Side-chain replacements in a minibinder against a DUF2007 domain

The surface this binder covered was a helical face of a DUF2007 domain-containing protein from Alphaproteobacteria, together with nearby loops and the acidic stretch near its C-terminus. The 93-residue minibinder met it with its first and third helices. All structures were computed, and every change in binding reflects a model's assessment of the interface rather than a measurement.

Target: MEELLRTNDPVWISYIVASLADENIDAVVLDQHTSVLEGSIGAIQQRVMVLSEDIIRAKRILKDIEAEETQTPT

Starting binder: SIFFIIYLIIIIKLMAYELGKKIYAAKKSANKKEAKKSLTKRVKPIKKLIDILEKEVKKEDDEDEVKIIKKDVEQLKKSLKRGKRLILRVFRN

Below, binder residues are spelled out and target residues have three-letter names. Each mutant was compared with the parent sequence, meaning the best design up to that point.

The first mutant combined lysine 13 to isoleucine, alanine 16 to leucine and lysine 21 to tyrosine, all in helix 1. Lysine 13 had grazed Pro10, alanine 16 had rested on it, and lysine 21 had made a backbone hydrogen bond with Ser14. Put simply, the binder was predicted to stick about as before. Leucine added Val11 and tyrosine added Ala18, while isoleucine remained marginal. The extra packing brought no evident benefit, so the parent stayed.

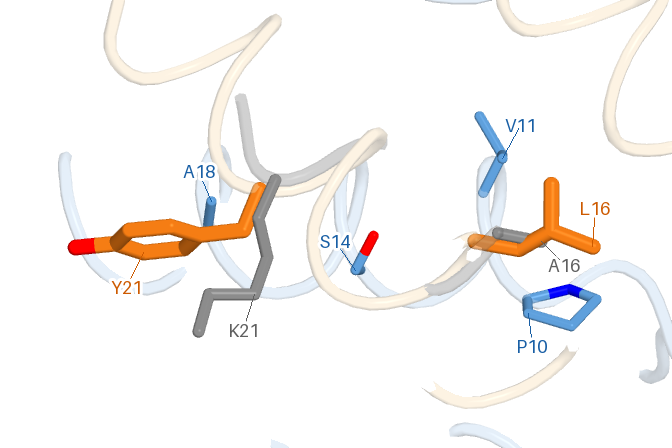
Alanine 16 to leucine and lysine 21 to tyrosine near Pro10, Val11, Ser14 and Ala18, with old side chains gray, new ones orange and target residues blue. Only one of the repeated predictions is pictured each time, with dashes for its possible hydrogen bonds; the description keeps to bonds found in a majority of the models.

Lysine 21 to tyrosine was then tried alone, at the same Ser14 contact. The computed change in binding was negligible. The ring reached Ala18 and the hydrogen bond survived, as a backbone bond can when a side chain is swapped.

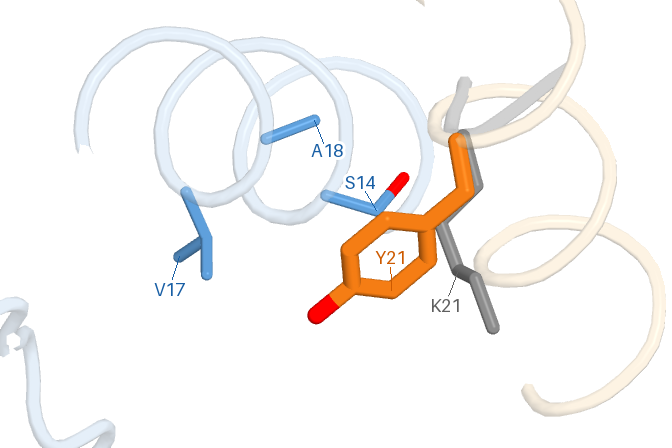
Lysine 21 to tyrosine beside Ser14, Val17 and Ala18.

Next came lysine 21 to isoleucine, aspartate 72 to leucine and arginine 92 to glutamine. Aspartate 72, in helix 3, had skimmed the stretch from Ser40 to Ala43, and arginine 92, in the terminal loop, had lain against Gln71 and Pro73. With these present, the predicted hold stayed much the same. Isoleucine packed on Ser14, leucine found no lasting partner and glutamine kept Pro73, suggesting that none of the old side chains was essential.

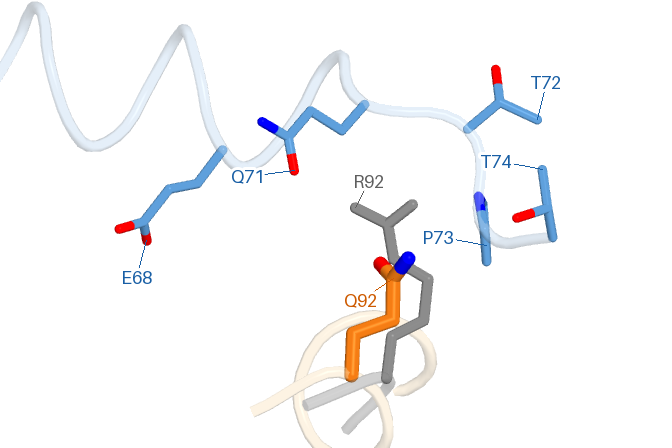
Arginine 92 to glutamine near Glu68 and the stretch from Gln71 to Thr74.

Arginine 89 to valine changed a helix 3 residue that had leaned on Glu69 and hydrogen-bonded to the backbone of Glu69 and Gln71. Against the parent, this was predicted to be a better binder. Valine packed against Glu68 and Thr72. A compact side chain may have let the target's tail settle against the helix without having to immobilize a long, flexible arginine. This mutant became the parent sequence.

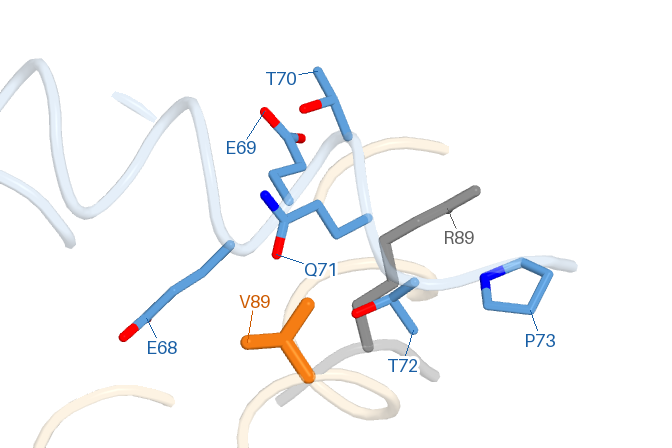
Arginine 89 to valine beside the stretch from Glu68 to Pro73.

Lysine 71 to glutamate reversed a charge in helix 3 that had no regular partner on the target. It made predicted binding no different to speak of. Glutamate only brushed Ala43, probably too peripheral a contact to matter, and the binder's arginine 85 traded its Glu69 salt bridge for a hydrogen bond to the Thr72 backbone.

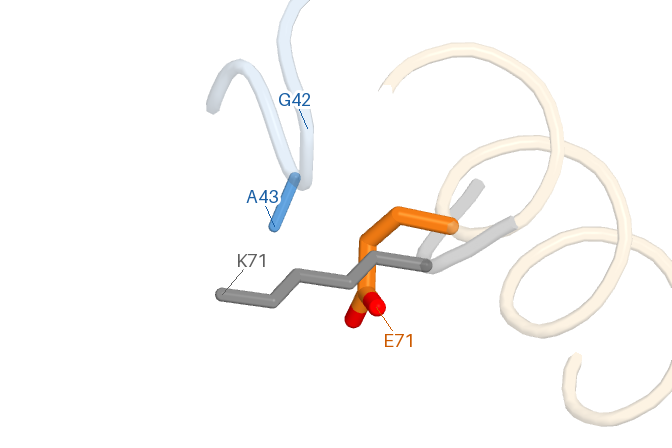
Lysine 71 to glutamate near Gly42 and Ala43.

Another mutant carried tyrosine 17 to aspartate, isoleucine 23 to leucine and arginine 85 to tyrosine. The old residues had touched Ser14, Tyr15 and, through a salt bridge, Glu69, respectively. Its modelled binding trailed that of the parent. Aspartate and leucine kept their partners, while the new tyrosine lay on Glu69 and Pro73 and bonded to the Gln71 backbone. Adding negative charge and removing positive charge may have suited this acidic target poorly, though no single replacement could be blamed.

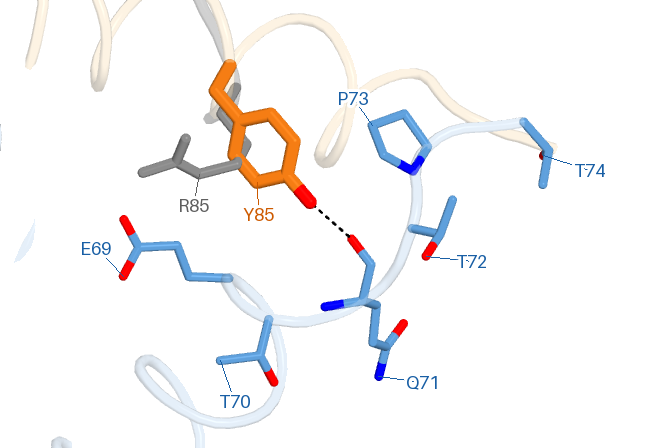
Arginine 85 to tyrosine beside the stretch from Glu69 to Thr74.

Tyrosine 17 to valine and lysine 21 to isoleucine, both at Ser14, were combined with leucine 86 to glutamine, where the leucine had sat against Trp12 and Tyr15. In short, the binder was expected to stick less tightly. Valine kept Ser14, isoleucine nearly lost it, and glutamine stayed on both rings, hydrogen-bonding to Tyr15. A polar amide on that aromatic patch was a plausible cost, but it was not tested alone.

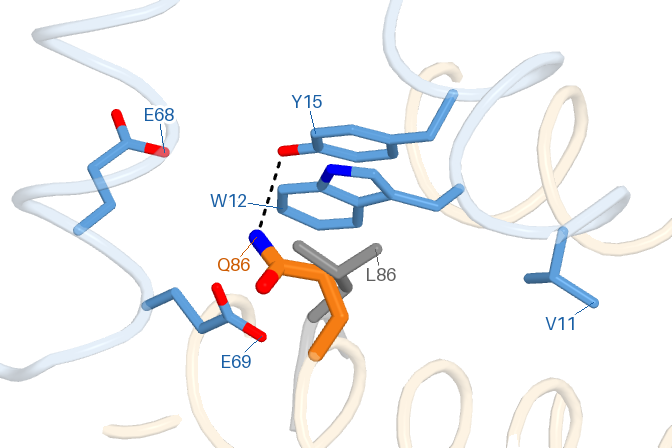
Leucine 86 to glutamine near Val11, Trp12, Tyr15 and Glu69.

Alanine 16 to isoleucine came with arginine 82 to tyrosine and leucine 88 to asparagine. Alanine had touched Pro10, and leucine had grazed Thr72 and Thr74. Arginine 82 had lain on Trp12 while forming salt bridges with Asp9 and Glu69. The computed change was a large drop in binding. Isoleucine added Val11 and asparagine lost contact. Tyrosine filled the arginine's site and hydrogen-bonded to Glu69, but a neutral ring could not balance the acids, which may explain much of the loss.

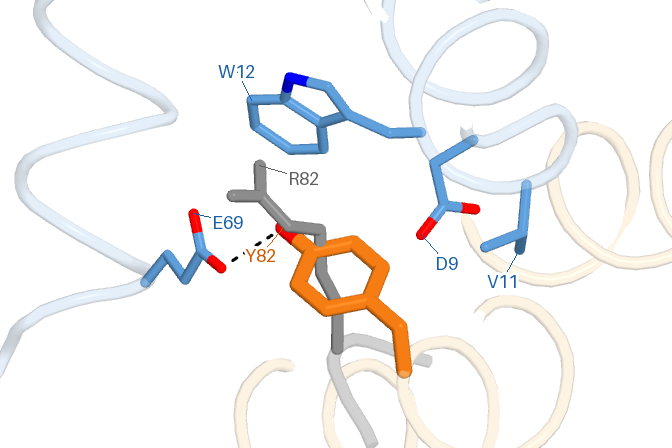
Arginine 82 to tyrosine among Asp9, Val11, Trp12 and Glu69.

Isoleucine 23 to arginine altered a helix 1 residue that had packed against Tyr15. With this replacement alone, the predicted hold loosened greatly, and the model could no longer place the binder reliably. There were thus no new contacts to interpret, but a long, charged side chain probably fitted badly where a hydrophobic one had met the ring.

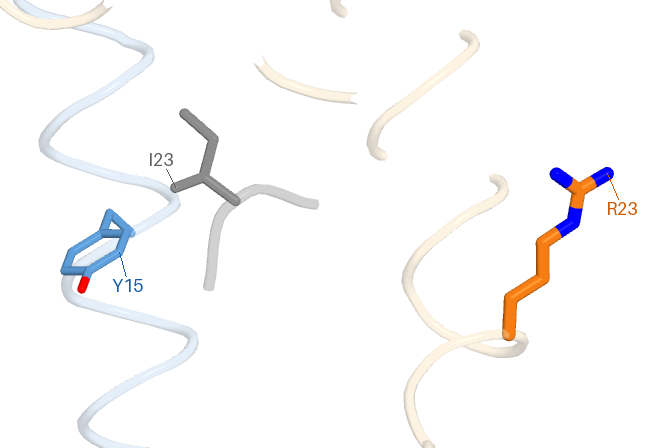
Isoleucine 23 to arginine beside Tyr15, with the mutant superimposed on the parent's pose.

Alanine 16 to leucine, at the Pro10 contact, was then tried by itself. Compared with the parent, the predicted result was an essentially unchanged binder. Leucine again reached Val11, so there seemed to be room here but little reward for filling it.

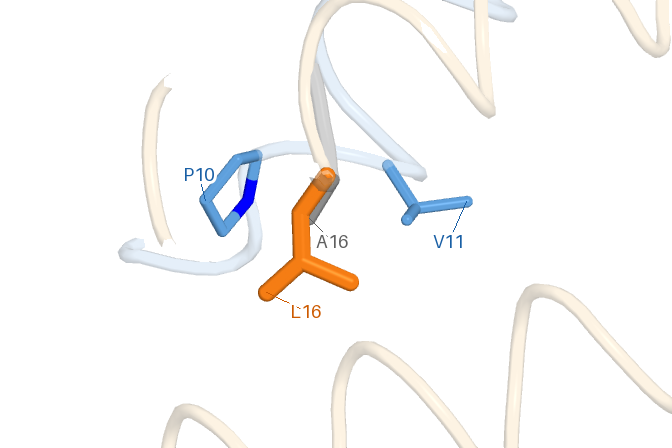
Alanine 16 to leucine beside Pro10 and Val11.

The next mutant joined alanine 16 to serine, serine 79 to lysine and leucine 88 to glutamine. Alanine had met Pro10 and leucine had skimmed the target's tail, while serine 79 had hydrogen-bonded to Asp9 and the Val11 backbone. Together they made predicted binding far weaker. The new serine kept Pro10, glutamine made no lasting contact, and lysine bonded to Asn8 instead. Serine 79 had probably capped the start of the target's helix in a way lysine could not, although the other replacements may have contributed.

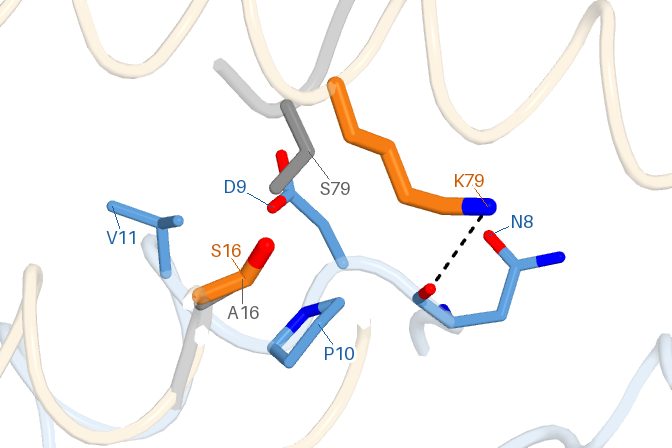
Serine 79 to lysine and alanine 16 to serine near Asn8, Asp9, Pro10 and Val11.

Isoleucine 9 to phenylalanine, at a helix 1 position without a regular partner, accompanied lysine 21 to isoleucine at Ser14 and leucine 86 to phenylalanine at Trp12 and Tyr15. Modelled binding fell far below that of the parent. Phenylalanine 9 reached Ile41, isoleucine packed on Ser14, and phenylalanine 86 added Ile65 and Glu69, while valine 89 lost Thr72. Crowding was possible, but these mostly added contacts did not explain the drop.

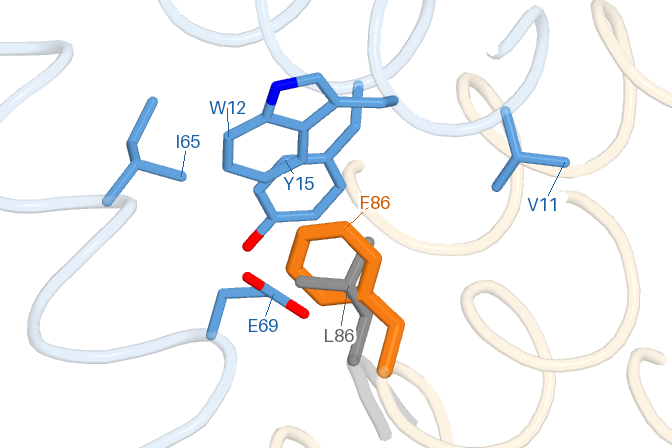
Leucine 86 to phenylalanine among Trp12, Tyr15, Ile65 and Glu69.

Arginine 92 to glutamate changed a residue that in this parent only brushed Glu68 and Thr72. Simply put, the binder was predicted to stick less tightly. Glutamate found no partner, and valine 89 again lost Thr72. Since glutamine had been tolerated here in an earlier combination, repulsion from the acidic tail seemed likelier than a need for arginine.

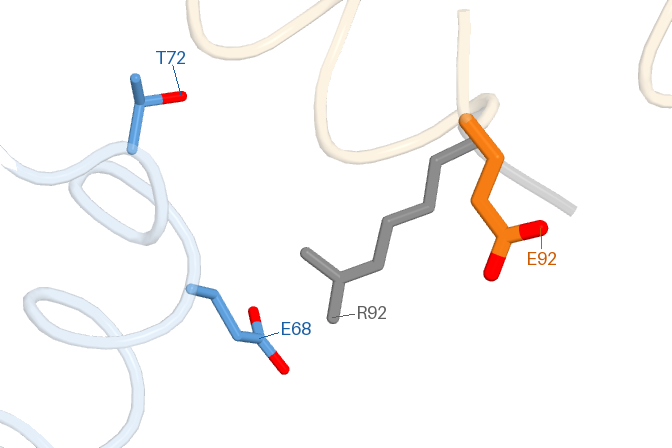
Arginine 92 to glutamate near Glu68 and Thr72.

Alanine 16 to tryptophan, arginine 82 to methionine and valine 89 to tyrosine changed the contacts with Pro10, the Asp9 and Glu69 pair, and the tail, respectively. The computed effect was a steep decrease in binding, with no dependable docked arrangement. Large rings in place of small residues, the missing positive charge, or both could have been responsible.

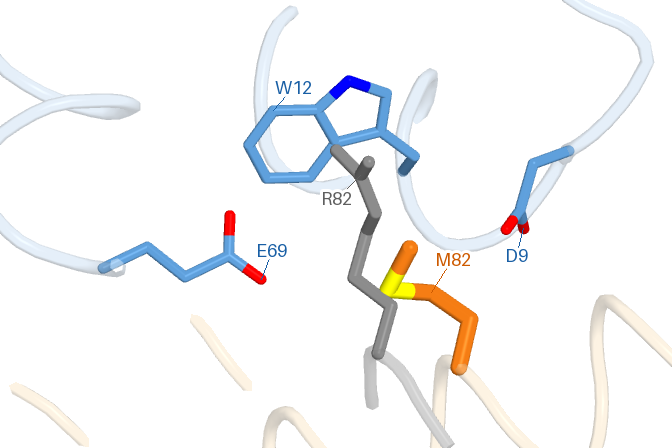
Arginine 82 to methionine near Asp9, Trp12 and Glu69.

Tyrosine 17 to proline, isoleucine 23 to glutamine and aspartate 72 to glutamine replaced residues touching Ser14, Tyr15 and Gly42. With all three present, the expected hold loosened sharply and the binder's placement became uncertain. Proline may have disrupted helix 1, and glutamine again put a polar group beside Tyr15, but their effects could not be separated.

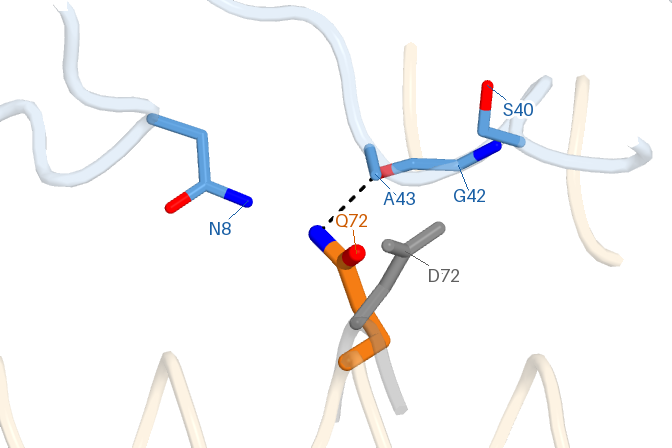
Aspartate 72 to glutamine near Asn8, Ser40, Gly42 and Ala43.

Tyrosine 17 to alanine was combined with leucine 19 to phenylalanine and glutamine 75 to methionine. Tyrosine had packed on Ser14 and made a backbone bond with it, leucine had grazed Val11, and glutamine, in helix 3, had rested on Asn8. Against the parent, this was predicted to be a better binder. Alanine kept the backbone bond, phenylalanine still only grazed Val11, and methionine spanned Asn8 and Asp9. The binder's isoleucine 6 also reached Ser40. Alanine's preference for helices or methionine's broader packing may have helped. All three replacements passed into the new parent sequence.

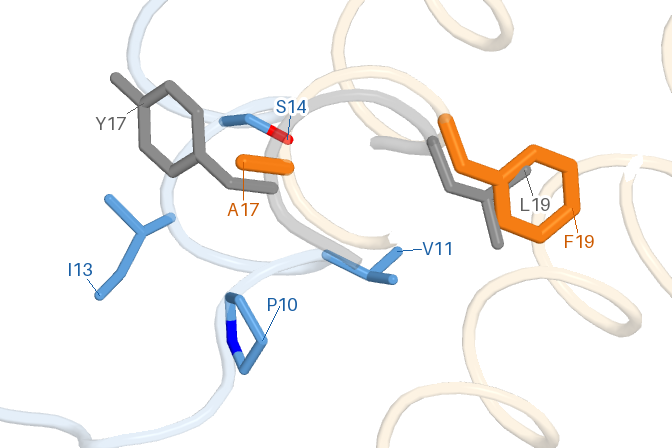
Tyrosine 17 to alanine and leucine 19 to phenylalanine near Pro10, Val11, Ile13 and Ser14.

Tyrosine 24 to histidine changed a helix 1 ring that had covered Tyr15, Ala18, Ser19 and Asp22 and hydrogen-bonded to Asp22. This left predicted binding about the same. Histidine reproduced those contacts, suggesting that either ring, each able to donate a hydrogen bond, could serve.

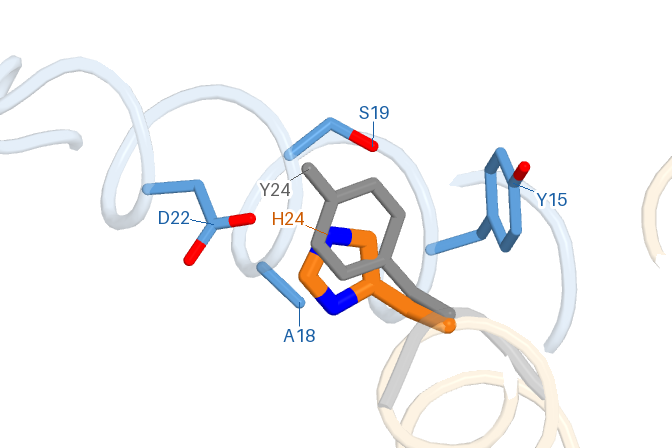
Tyrosine 24 to histidine among Tyr15, Ala18, Ser19 and Asp22.

Alanine 16 to leucine at Pro10 and lysine 21 to tyrosine at Ser14 returned with lysine 44 to aspartate, a helix 2 position off the interface. Modelled binding resembled that of the parent. Leucine added Val11, tyrosine gave up the backbone bond but lay across Ser14, Val17 and Ala18, and aspartate stayed clear of the target. Extra coverage here again seemed to count for little.

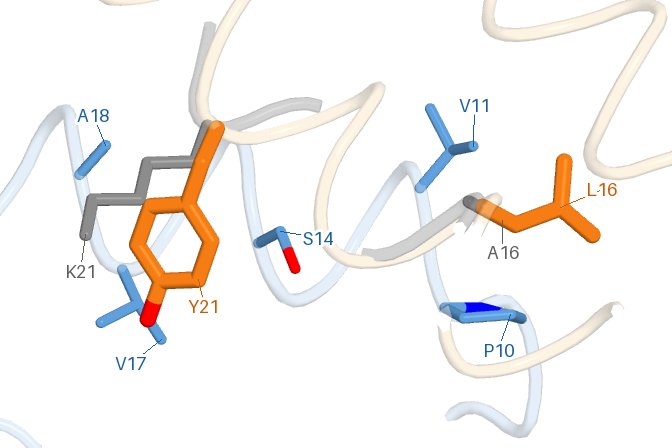
Lysine 21 to tyrosine and alanine 16 to leucine along Pro10, Val11, Ser14, Val17 and Ala18.

Isoleucine 9 to valine, lysine 21 to tyrosine and arginine 92 to alanine replaced residues that now packed on Ser40, bonded with Ser14 and formed a salt bridge with Glu68, respectively. Put plainly, the binder was predicted to stick much as before. Valine only brushed Ser40, tyrosine touched Ala18 and alanine grazed Thr72, so the Glu68 salt bridge appeared dispensable. The parent was kept.

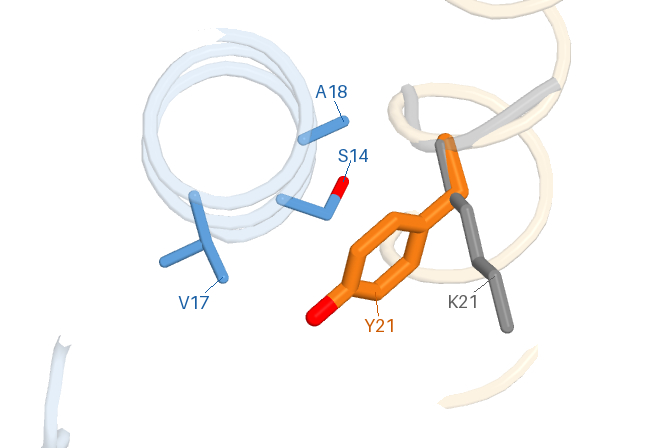
Lysine 21 to tyrosine near Ser14, Val17 and Ala18.

The best design overall carried tyrosine 17 to alanine, leucine 19 to phenylalanine, glutamine 75 to methionine and arginine 89 to valine. It was predicted to bind far better than the starting design, with a confidently modelled interface.

Final binder: SIFFIIYLIIIIKLMAAEFGKKIYAAKKSANKKEAKKSLTKRVKPIKKLIDILEKEVKKEDDEDEVKIIKKDVEMLKKSLKRGKRLILVVFRN

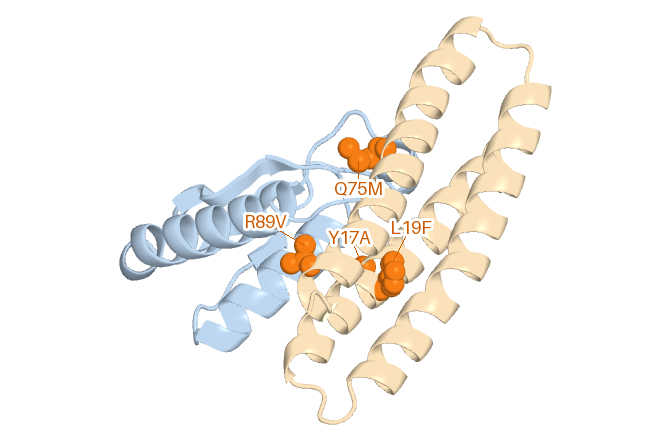
The final complex, with the target pale blue, the binder pale orange and side chains that differ from the start shown as orange spheres.

For this target, the predictions favored a moderately sized hydrophobic side chain at binder position 23 against Tyr15 and a compact valine at 89 against Glu68 and Thr72, both supported by single replacements. Position 24 accepted either hydrogen-bonding ring toward Asp22. Evidence from combined replacements favored leucine 86 on Trp12 and Tyr15, arginine 82 between Asp9 and Glu69, and a small hydroxyl at 79 for Asp9 and the Val11 backbone. Alanine 17, phenylalanine 19 and methionine 75 were favored as a set. Enlarging 16 to leucine or 21 to tyrosine offered no predicted gain. The predictions argued against arginine at 23 and an acid at 92 and, less certainly, against proline in helix 1, a neutral residue at 82, and a polar or bulkier one at 86.